Mutations in a minibinder designed against a Bacteroidota thioesterase

The target was a thioesterase from Bacteroidota.

Target sequence: MKKETNYIFHHTTSVQIRFNDFDSLEHVNNSVYQNYFDLARTSYIEQVFEQKMQWHERGLVLVKITLEFIRPILMDEKVEVKTKIYKLGNKSLGMAQQIINPETGELKSVSESVMVAYIGSADKPCTIPDDWRKKITRFESDIEFN

Starting binder sequence: MSLEELVRRSMRRRGQPIEIEARGDKLTIYFPKVLPREEKRARENAGEVVRIAMEQNWGPKIIKENFPIGINVEVVPKPQ

This is the structural model for those sequences.
């Protein structure tokens, strides 16, 4: 995962840490990190694809996620989620994400995920639409996709 | 008490079925047969395994989710 932390990120999501996110040890509960990553993935998709997902037609479904917990998120810290598409296949894409304290630069967690383009009304995978490919390629200007 | 024993004790107390596999220095805690209605609780328990590993000063703590296969927690000792 060190390779993923060297990405140039073009998308940032601010996270509102809520009182109920903390466990009894004053750390953000580790299961809540997944929620932060989920919110950021949705925000990224809506911004980059310039539309809300139309799940009954074409959308993306999460099929795999790997999370690494590096440091706890403590009380009174602020965090942001940085999100990037780093791999673009025929029917699938790979996302890399990190949770970071923007005030200190401290890395809290990293994630990689795989999403598959999907036709909701037909309940089957599809190729990634050409207009999505163009928008992703334009947005992720530091990556040459094949 | 070893990390494996701590995890087994905690997951038994929480009623969470697990399997633990050791390969080299890596422990993998597998959450078998996670039904959709059980996903929230299983994620909470996977997070608790990560918390225990952090308290025991273990290194990388990785949760992997493969839908619909299940949830794994992978833990390795810190490098010296």
């Amino acid at each position: 995962m060190k390779k993923e932390t060297n990405y140039i990120f073009h998308h940032t999501t601010s996270v509102q840490i809520r009182f109920n996110d903390f466990d009894s040890l004053e750390h953000v509960n580790n299961s809540v990190y997944q929620n932060y990553f989920d919110l950021a993935r949705t925000s990224y998709i809506e911004q980059v694809f310039e539309q809300k997902m139309q799940w009954h037609e074409r959308g993306l479904v999460l099929v795999k996620i790997t999370l690494e917990f590096i440091r706890p998120i403590l009380m009174d810290e602020k965090v942001e989620v940085k999100t990037k598409i780093y791999k673009l296949g025929n029917k699938s894409l790979g996302m890399a994400q990190q949770i970071i304290n923007p005030e200190t630069g401290e890395l809290k967690s990293v994630s990689e995920s795989v999403m598959v383009a999907y036709i909701g009304s037909a309940d089957k995978p599809c190729t990634i639409p050409d207009d999505w490919r163009k928008k992703i390629t334009r947005f992720e200007s530091d990556i040459e996709f094949n | 008490m070893s990390l494996e024993e701590l995890v087994r004790r905690s997951m038994r107390r929480r009623g969470q079925p697990i399997e633990i596999e050791a390969r080299g220095d890596k422990l993998t805690i597998y959450f078998p047969k996670v039904l959709p209605r059980e996903e929230k609780r299983a994620r909470e328990n996977a997070g608790e395994v990560v918390r225990i590993a952090m308290e025991q000063n273990w290194g990388p703590k990785i949760i992997k989710e493969n839908f619909p296969i299940g949830i794994n927690v992978e833990v390795v000792p810190k490098p010296q």

All structures and binding effects were predicted from computer models of the interface, not measured.

Mutant 1. The binder received E44W and E65A. E44, in helix 2, had grazed target S31, while E65, in strand 3, had hydrogen-bonded to target Q34 and paired with the backbone of target I65. The predicted verdict on binding was no real change, so the starting design remained the parent. W44 lay against target N29, S31 and V32, and A65 kept only the backbone pairing. Gains in the helix, including a salt bridge from binder R43 to target D38, may have offset the loss.

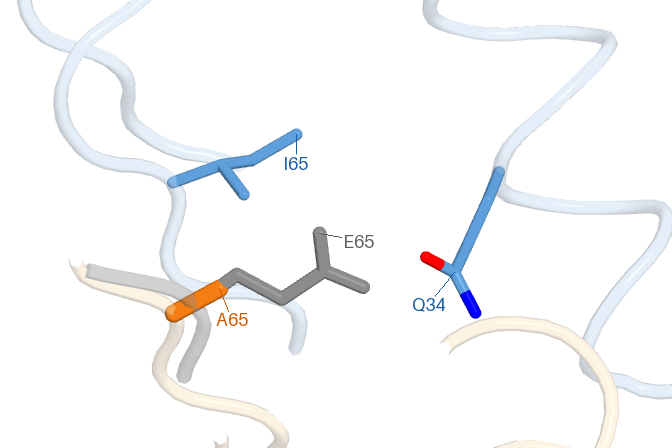
E65A with target Q34 and I65; in close-ups the old side chain is gray, the new one orange and the target's residues blue. The close-ups each come from a single predicted structure, whose polar contacts are dashed; a bond that most other predictions lack is treated as absent in the text.

Mutant 2. R43H was combined with E65R. Binder R43, in helix 2, and E65 had both hydrogen-bonded to target Q34. As modeled, the pair greatly enhanced binding, and this mutant became the parent. H43 rested on target S31 and hydrogen-bonded to its backbone, while R65 lay against target K64 despite their like charges. Strand 3 had slipped by one residue, with binder P60 rather than K61 now pairing with target F69. A better overall fit may explain the gain, but neither mutation could be credited alone.

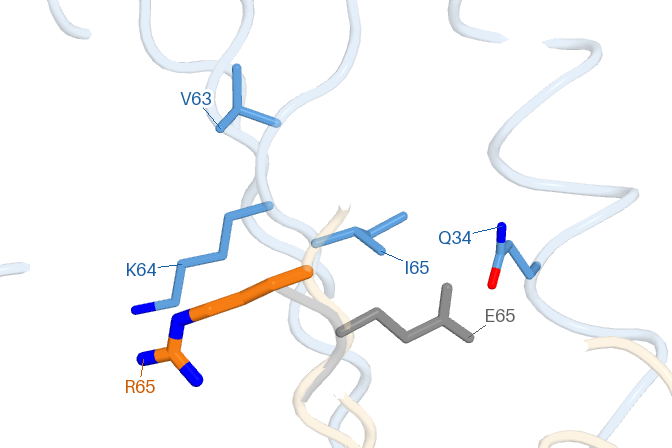
E65R with target Q34, V63, K64 and I65.

Mutant 3. M54P and P60A were introduced together. Binder M54, in helix 2, had packed against target F69 and R71, and P60 had paired with the F69 backbone. Swapped into the parent, they severely impaired predicted binding. No reliable bound arrangement emerged. Proline lacks the amide hydrogen that a helix needs and may have distorted helix 2, although P60A could also have contributed.

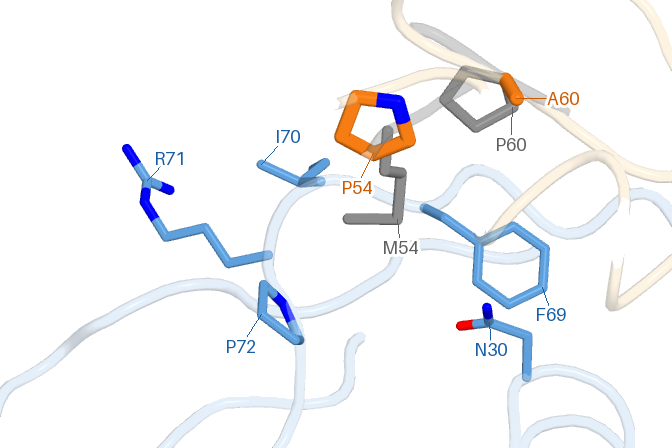
M54P and P60A, laid onto the parent's pose, with target N30, F69, I70, R71 and P72.

Mutant 4. P60T and R65P both lay in strand 3, where the old residues had contacted target F69 and K64, respectively. In the computational screen, they were predicted to weaken binding sharply. The model could not place the binder with confidence. A proline within the strand may have disrupted its pairing, or the rigidity of P60 may have been missed.

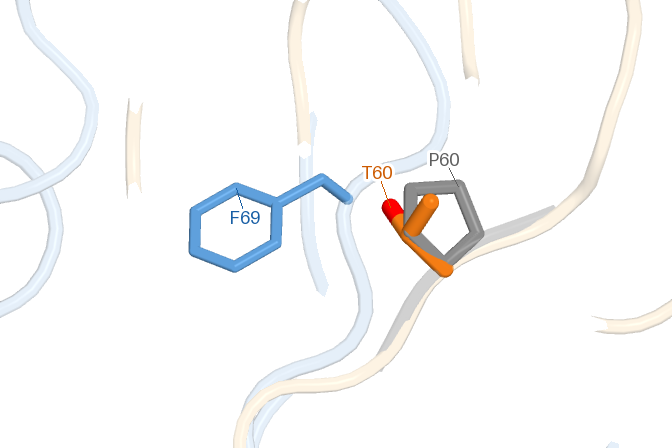
P60T with target F69.

Mutant 5. G47N and R51V altered helix 2. The backbone of binder G47 had hydrogen-bonded to target N30, which R51 only brushed. The pair made predicted binding much weaker. N47 kept that bond and packed against N30, and V51 remained marginal, but binder H43 lost its hold on target S31. A side chain at position 47 probably pushed the helix out of its close fit.

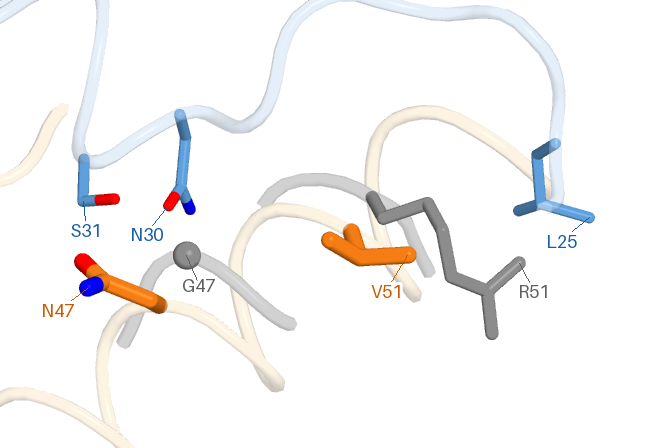
G47N and R51V with target L25, N30 and S31.

Mutant 6. V50H was paired with R65Y. Binder V50, in helix 2, had sat against target N30 and F69, and R65 against target K64. The computed verdict was that binding worsened greatly. With no dependable pose, the cause was uncertain, though a larger, polar histidine would plausibly fit poorly where valine met the F69 ring.

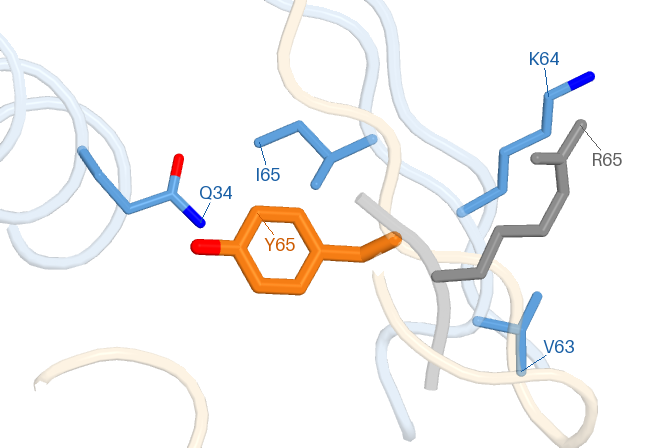
R65Y with target Q34, V63, K64 and I65.

Mutant 7. G47Y replaced the glycine bonded to target N30, and K78W replaced a loop lysine that scarcely reached target I70. When modeled, the pair appeared to impair binding. Y47 contacted target N30, S31 and F69 and hydrogen-bonded to Q34, while W78 lay on I70. However, the backbone bond to N30 and the contacts of binder H43 with S31 disappeared, again suggesting that bulk at position 47 displaced the helix.

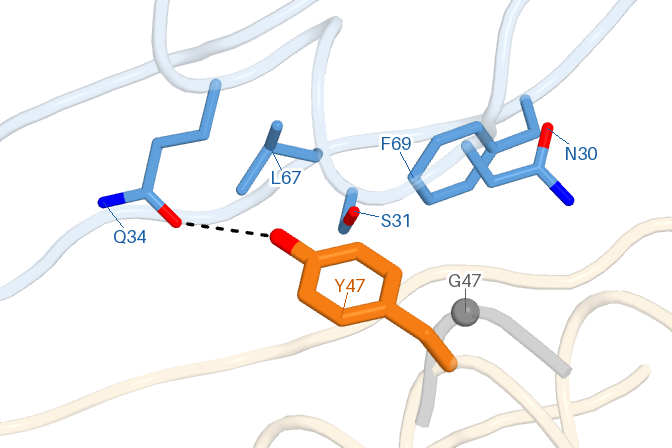
G47Y with target N30, S31, Q34, L67 and F69.

Mutant 8. K33G changed a binder loop residue with no stable target contact, and R65E reversed the charge beside target K64. Placed in the parent, they did not appreciably alter predicted binding, and were not retained. G33 stayed clear of the target, and E65 packed against K64 without forming a salt bridge. Charge at position 65 therefore seemed to matter little in this arrangement.

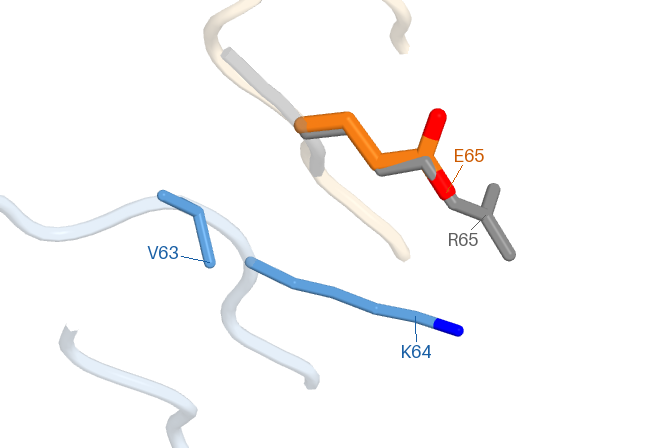
R65E with target V63 and K64.

Mutant 9. G59S, in strand 3, and N72H, in strand 4, changed binder residues that had no persistent target contact. The screen predicted stronger binding, and this mutant became the parent. S59 lightly touched target E68, H72 made no steady contact, and binder K64 gained packing against target Q34 and I65. The benefit may have been indirect, through a better-seated strand, and could not be assigned to either mutation.

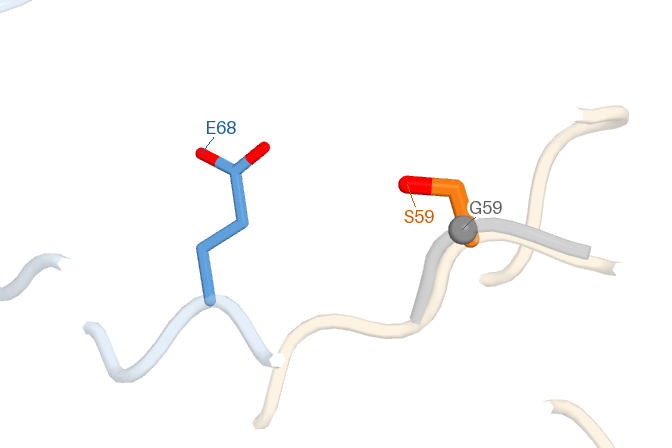
G59S with target E68.

Mutant 10. G47N was combined with V50L. Both old residues had contacted target N30, and V50 had also touched F69. The mutations made computed binding far weaker. L50 kept the valine's partners, but N47 hydrogen-bonded to target Q34 instead of N30, and binder H43 and E44 both left S31. As in the earlier replacements of G47, crowding beneath the helix was a likely cause.

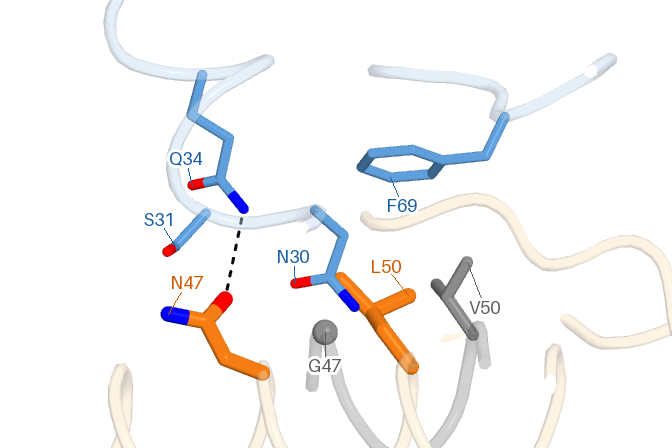
V50L and G47N with target N30, S31, Q34 and F69.

Mutant 11. K61R and K78R each exchanged lysine for arginine. Binder K61, in strand 3, had lain across target T66 and E68, whereas K78 had no steady contact in this parent. The predicted verdict was that binding held steady, and the parent was kept. The arginines reproduced that pattern, suggesting that either long, basic side chain suited position 61.

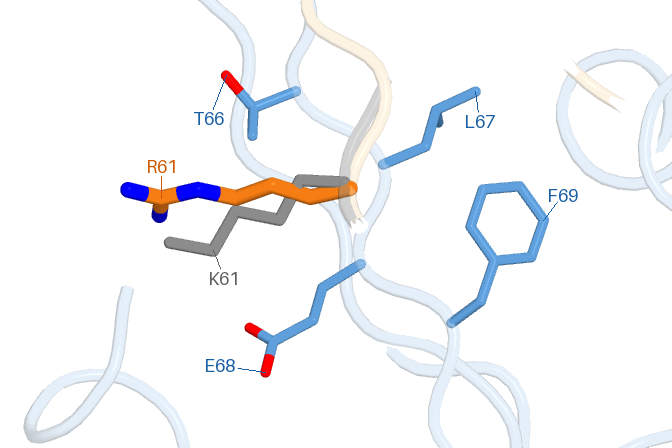
K61R with target T66, L67, E68 and F69.

Mutant 12. E44Q and R51K affected helix 2, where binder E44 had rested on target S31 and R51 had skimmed N30. In the model, they appeared to leave binding essentially unaffected, and were not carried forward. Q44 loosened its contact with S31, while K51 formed a salt bridge with target D23. These changes may have cancelled, or an ion pair at the rim may have been worth little.

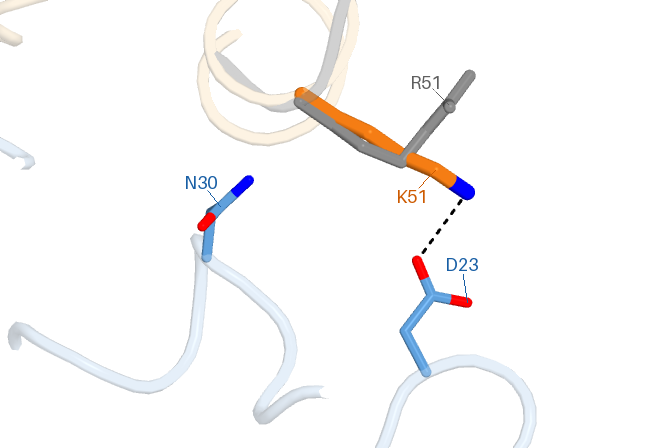
R51K with target D23 and N30.

Mutant 13. K61G and K64V shortened strand 3 side chains. Binder K61 had covered target T66 and E68; binder K64 had packed against Q34 and I65, hydrogen-bonding to Q34 and to the I65 backbone. Introduced into the parent, they strongly impaired predicted binding. G61 now paired with target F69, binder I63 paired with L67, and V64 moved onto T66. The strand had slid back to its starting alignment, suggesting that one or both lysines had helped hold the shifted one.

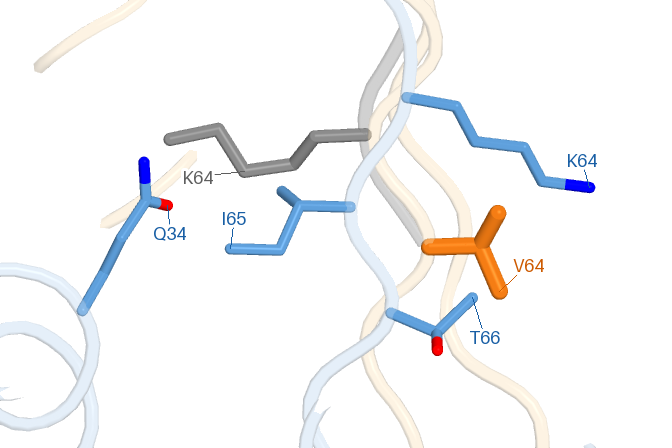
K64V with target Q34, K64, I65 and T66.

Mutant 14. R51M was combined with I63A. Binder R51 had only slight contact with target N30, as did I63, in strand 3, with target K64, I65 and T66. The screen predicted a large loss of binding. M51 reached target H27, and A63 still grazed I65 and T66. These contacts did not explain the result, though isoleucine favors strands and may have supported the binder's own fold.

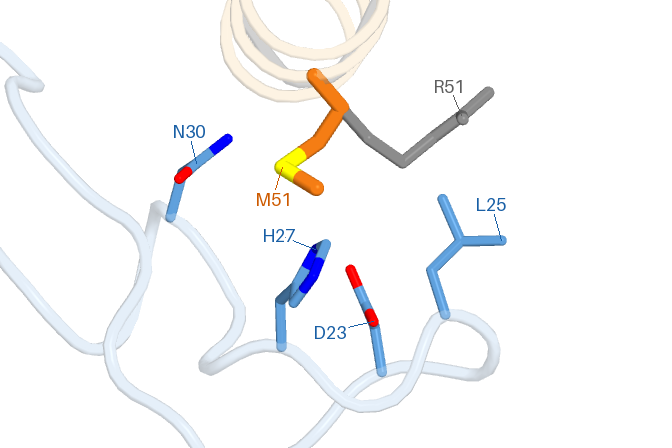
R51M with target D23, L25, H27 and N30.

Mutant 15. M54R replaced the methionine on target F69 and R71, and K64L the binder lysine on target Q34 and I65. Together they made predicted binding weaker. R54 contacted F69 and P72 and hydrogen-bonded to N30. L64 kept the packing and backbone pairing but could not hydrogen-bond to Q34. Losing that bond, along with the one from binder H43 to target S31, may have outweighed the additions.

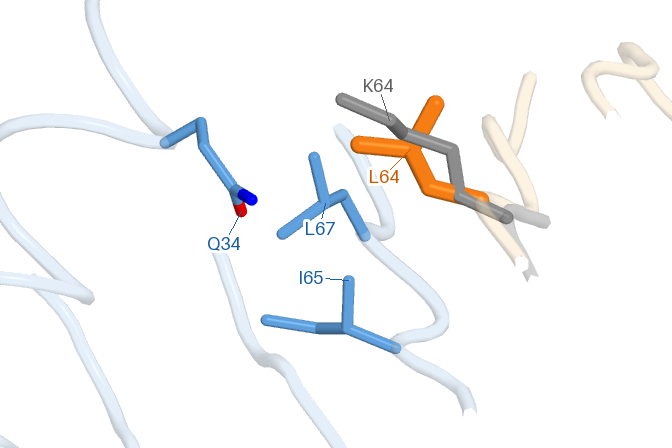
K64L with target Q34, I65 and L67.

Mutant 16. E44D was paired with I62Q. Binder E44 had touched target S31, and I62, in strand 3, had paired with the L67 backbone and packed against L67 and F69. The computed verdict was that binding worsened. D44 hydrogen-bonded to S31, but Q62 kept only the backbone pairing, and binder K64 lost target Q34. Polar glutamine was probably a poor match for the hydrophobic patch that isoleucine had covered.

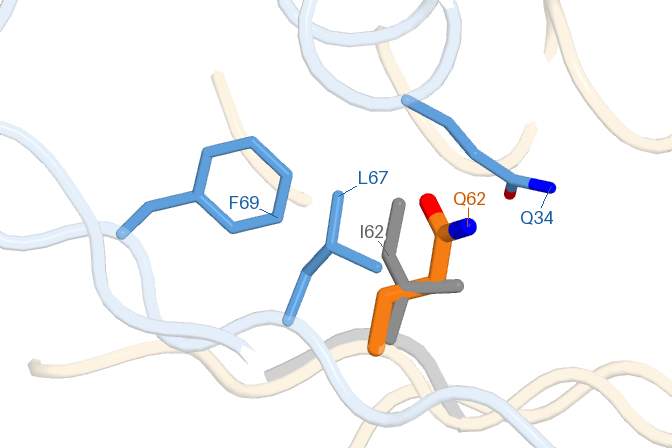
I62Q with target Q34, L67 and F69.

Mutant 17. M54E and K64Y changed the binder residues facing target F69 and R71, and Q34 and I65, respectively. As modeled, they appeared to impair binding severely. E54 hydrogen-bonded to target N30 but left F69 and R71, and Y64 retained only its backbone pairing. Binder H43, E44 and G47 also lost interactions with S31 or N30. Neither a carboxylate nor a rigid ring seemed able to replace the original flexible chains.

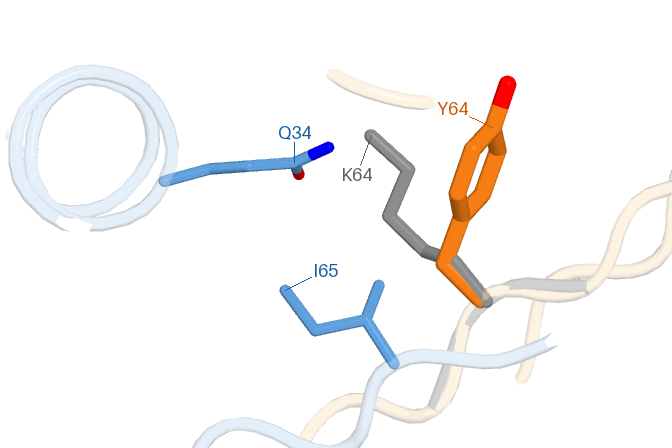
K64Y with target Q34 and I65.

Mutant 18. M54L was combined with I62Q. Both old binder residues had packed against target F69, with M54 also reaching R71 and I62 reaching L67. In the parent background, they greatly impaired predicted binding. L54 made only glancing contact with N30 and F69, Q62 again kept just its backbone pairing, and binder G47 and K64 lost their hydrogen bonds to N30 and Q34. The drop exceeded that of mutant 16, perhaps because F69 lost cover from both helix and strand.

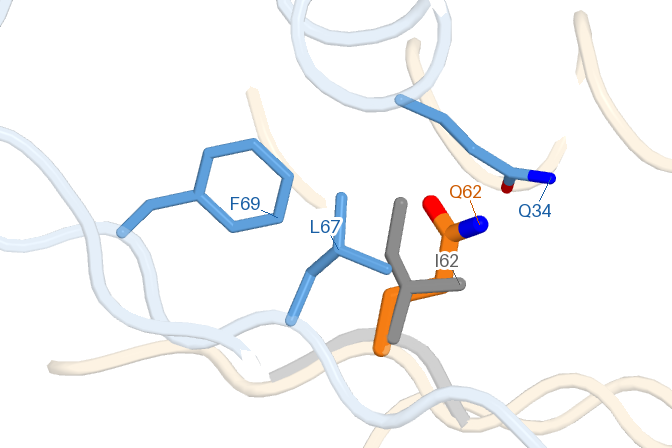
I62Q with target Q34, L67 and F69.

The best design overall was mutant 9, which carried R43H, G59S, E65R and N72H and was predicted to bind far better than the start.

Final binder sequence: MSLEELVRRSMRRRGQPIEIEARGDKLTIYFPKVLPREEKRAHENAGEVVRIAMEQNWSPKIIKRNFPIGIHVEVVPKPQ

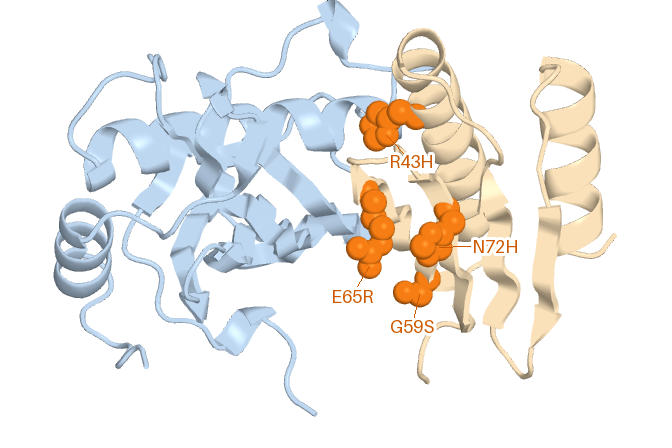
The whole final complex, with the target pale blue, the binder pale orange and side chains that differ from the start as orange spheres.

The predictions favored a binder strand running along the target's strand, with binder P60, I62, K64 and N66 pairing with the backbones of target F69, L67, I65 and V63, and binder F67 resting on V61. They favored hydrophobic cover for target F69 from V50, M54 and I62, a long basic residue at 61, and a lysine at 64 able to reach target Q34. Against target N30 and S31, they favored a closely seated helix with glycine at 47 and histidine at 43. Binder positions 44, 51 and 65 tolerated some substitutions, and charge at 65 seemed unimportant.

Because mutations came in pairs, individual roles remained inferences. The models argued against any of the tested side chains at 47, polar replacements around target F69, new prolines within the contacting helix or strand, and shortening binder K61, I63 or K64. New contacts did not compensate when the existing fit was disturbed.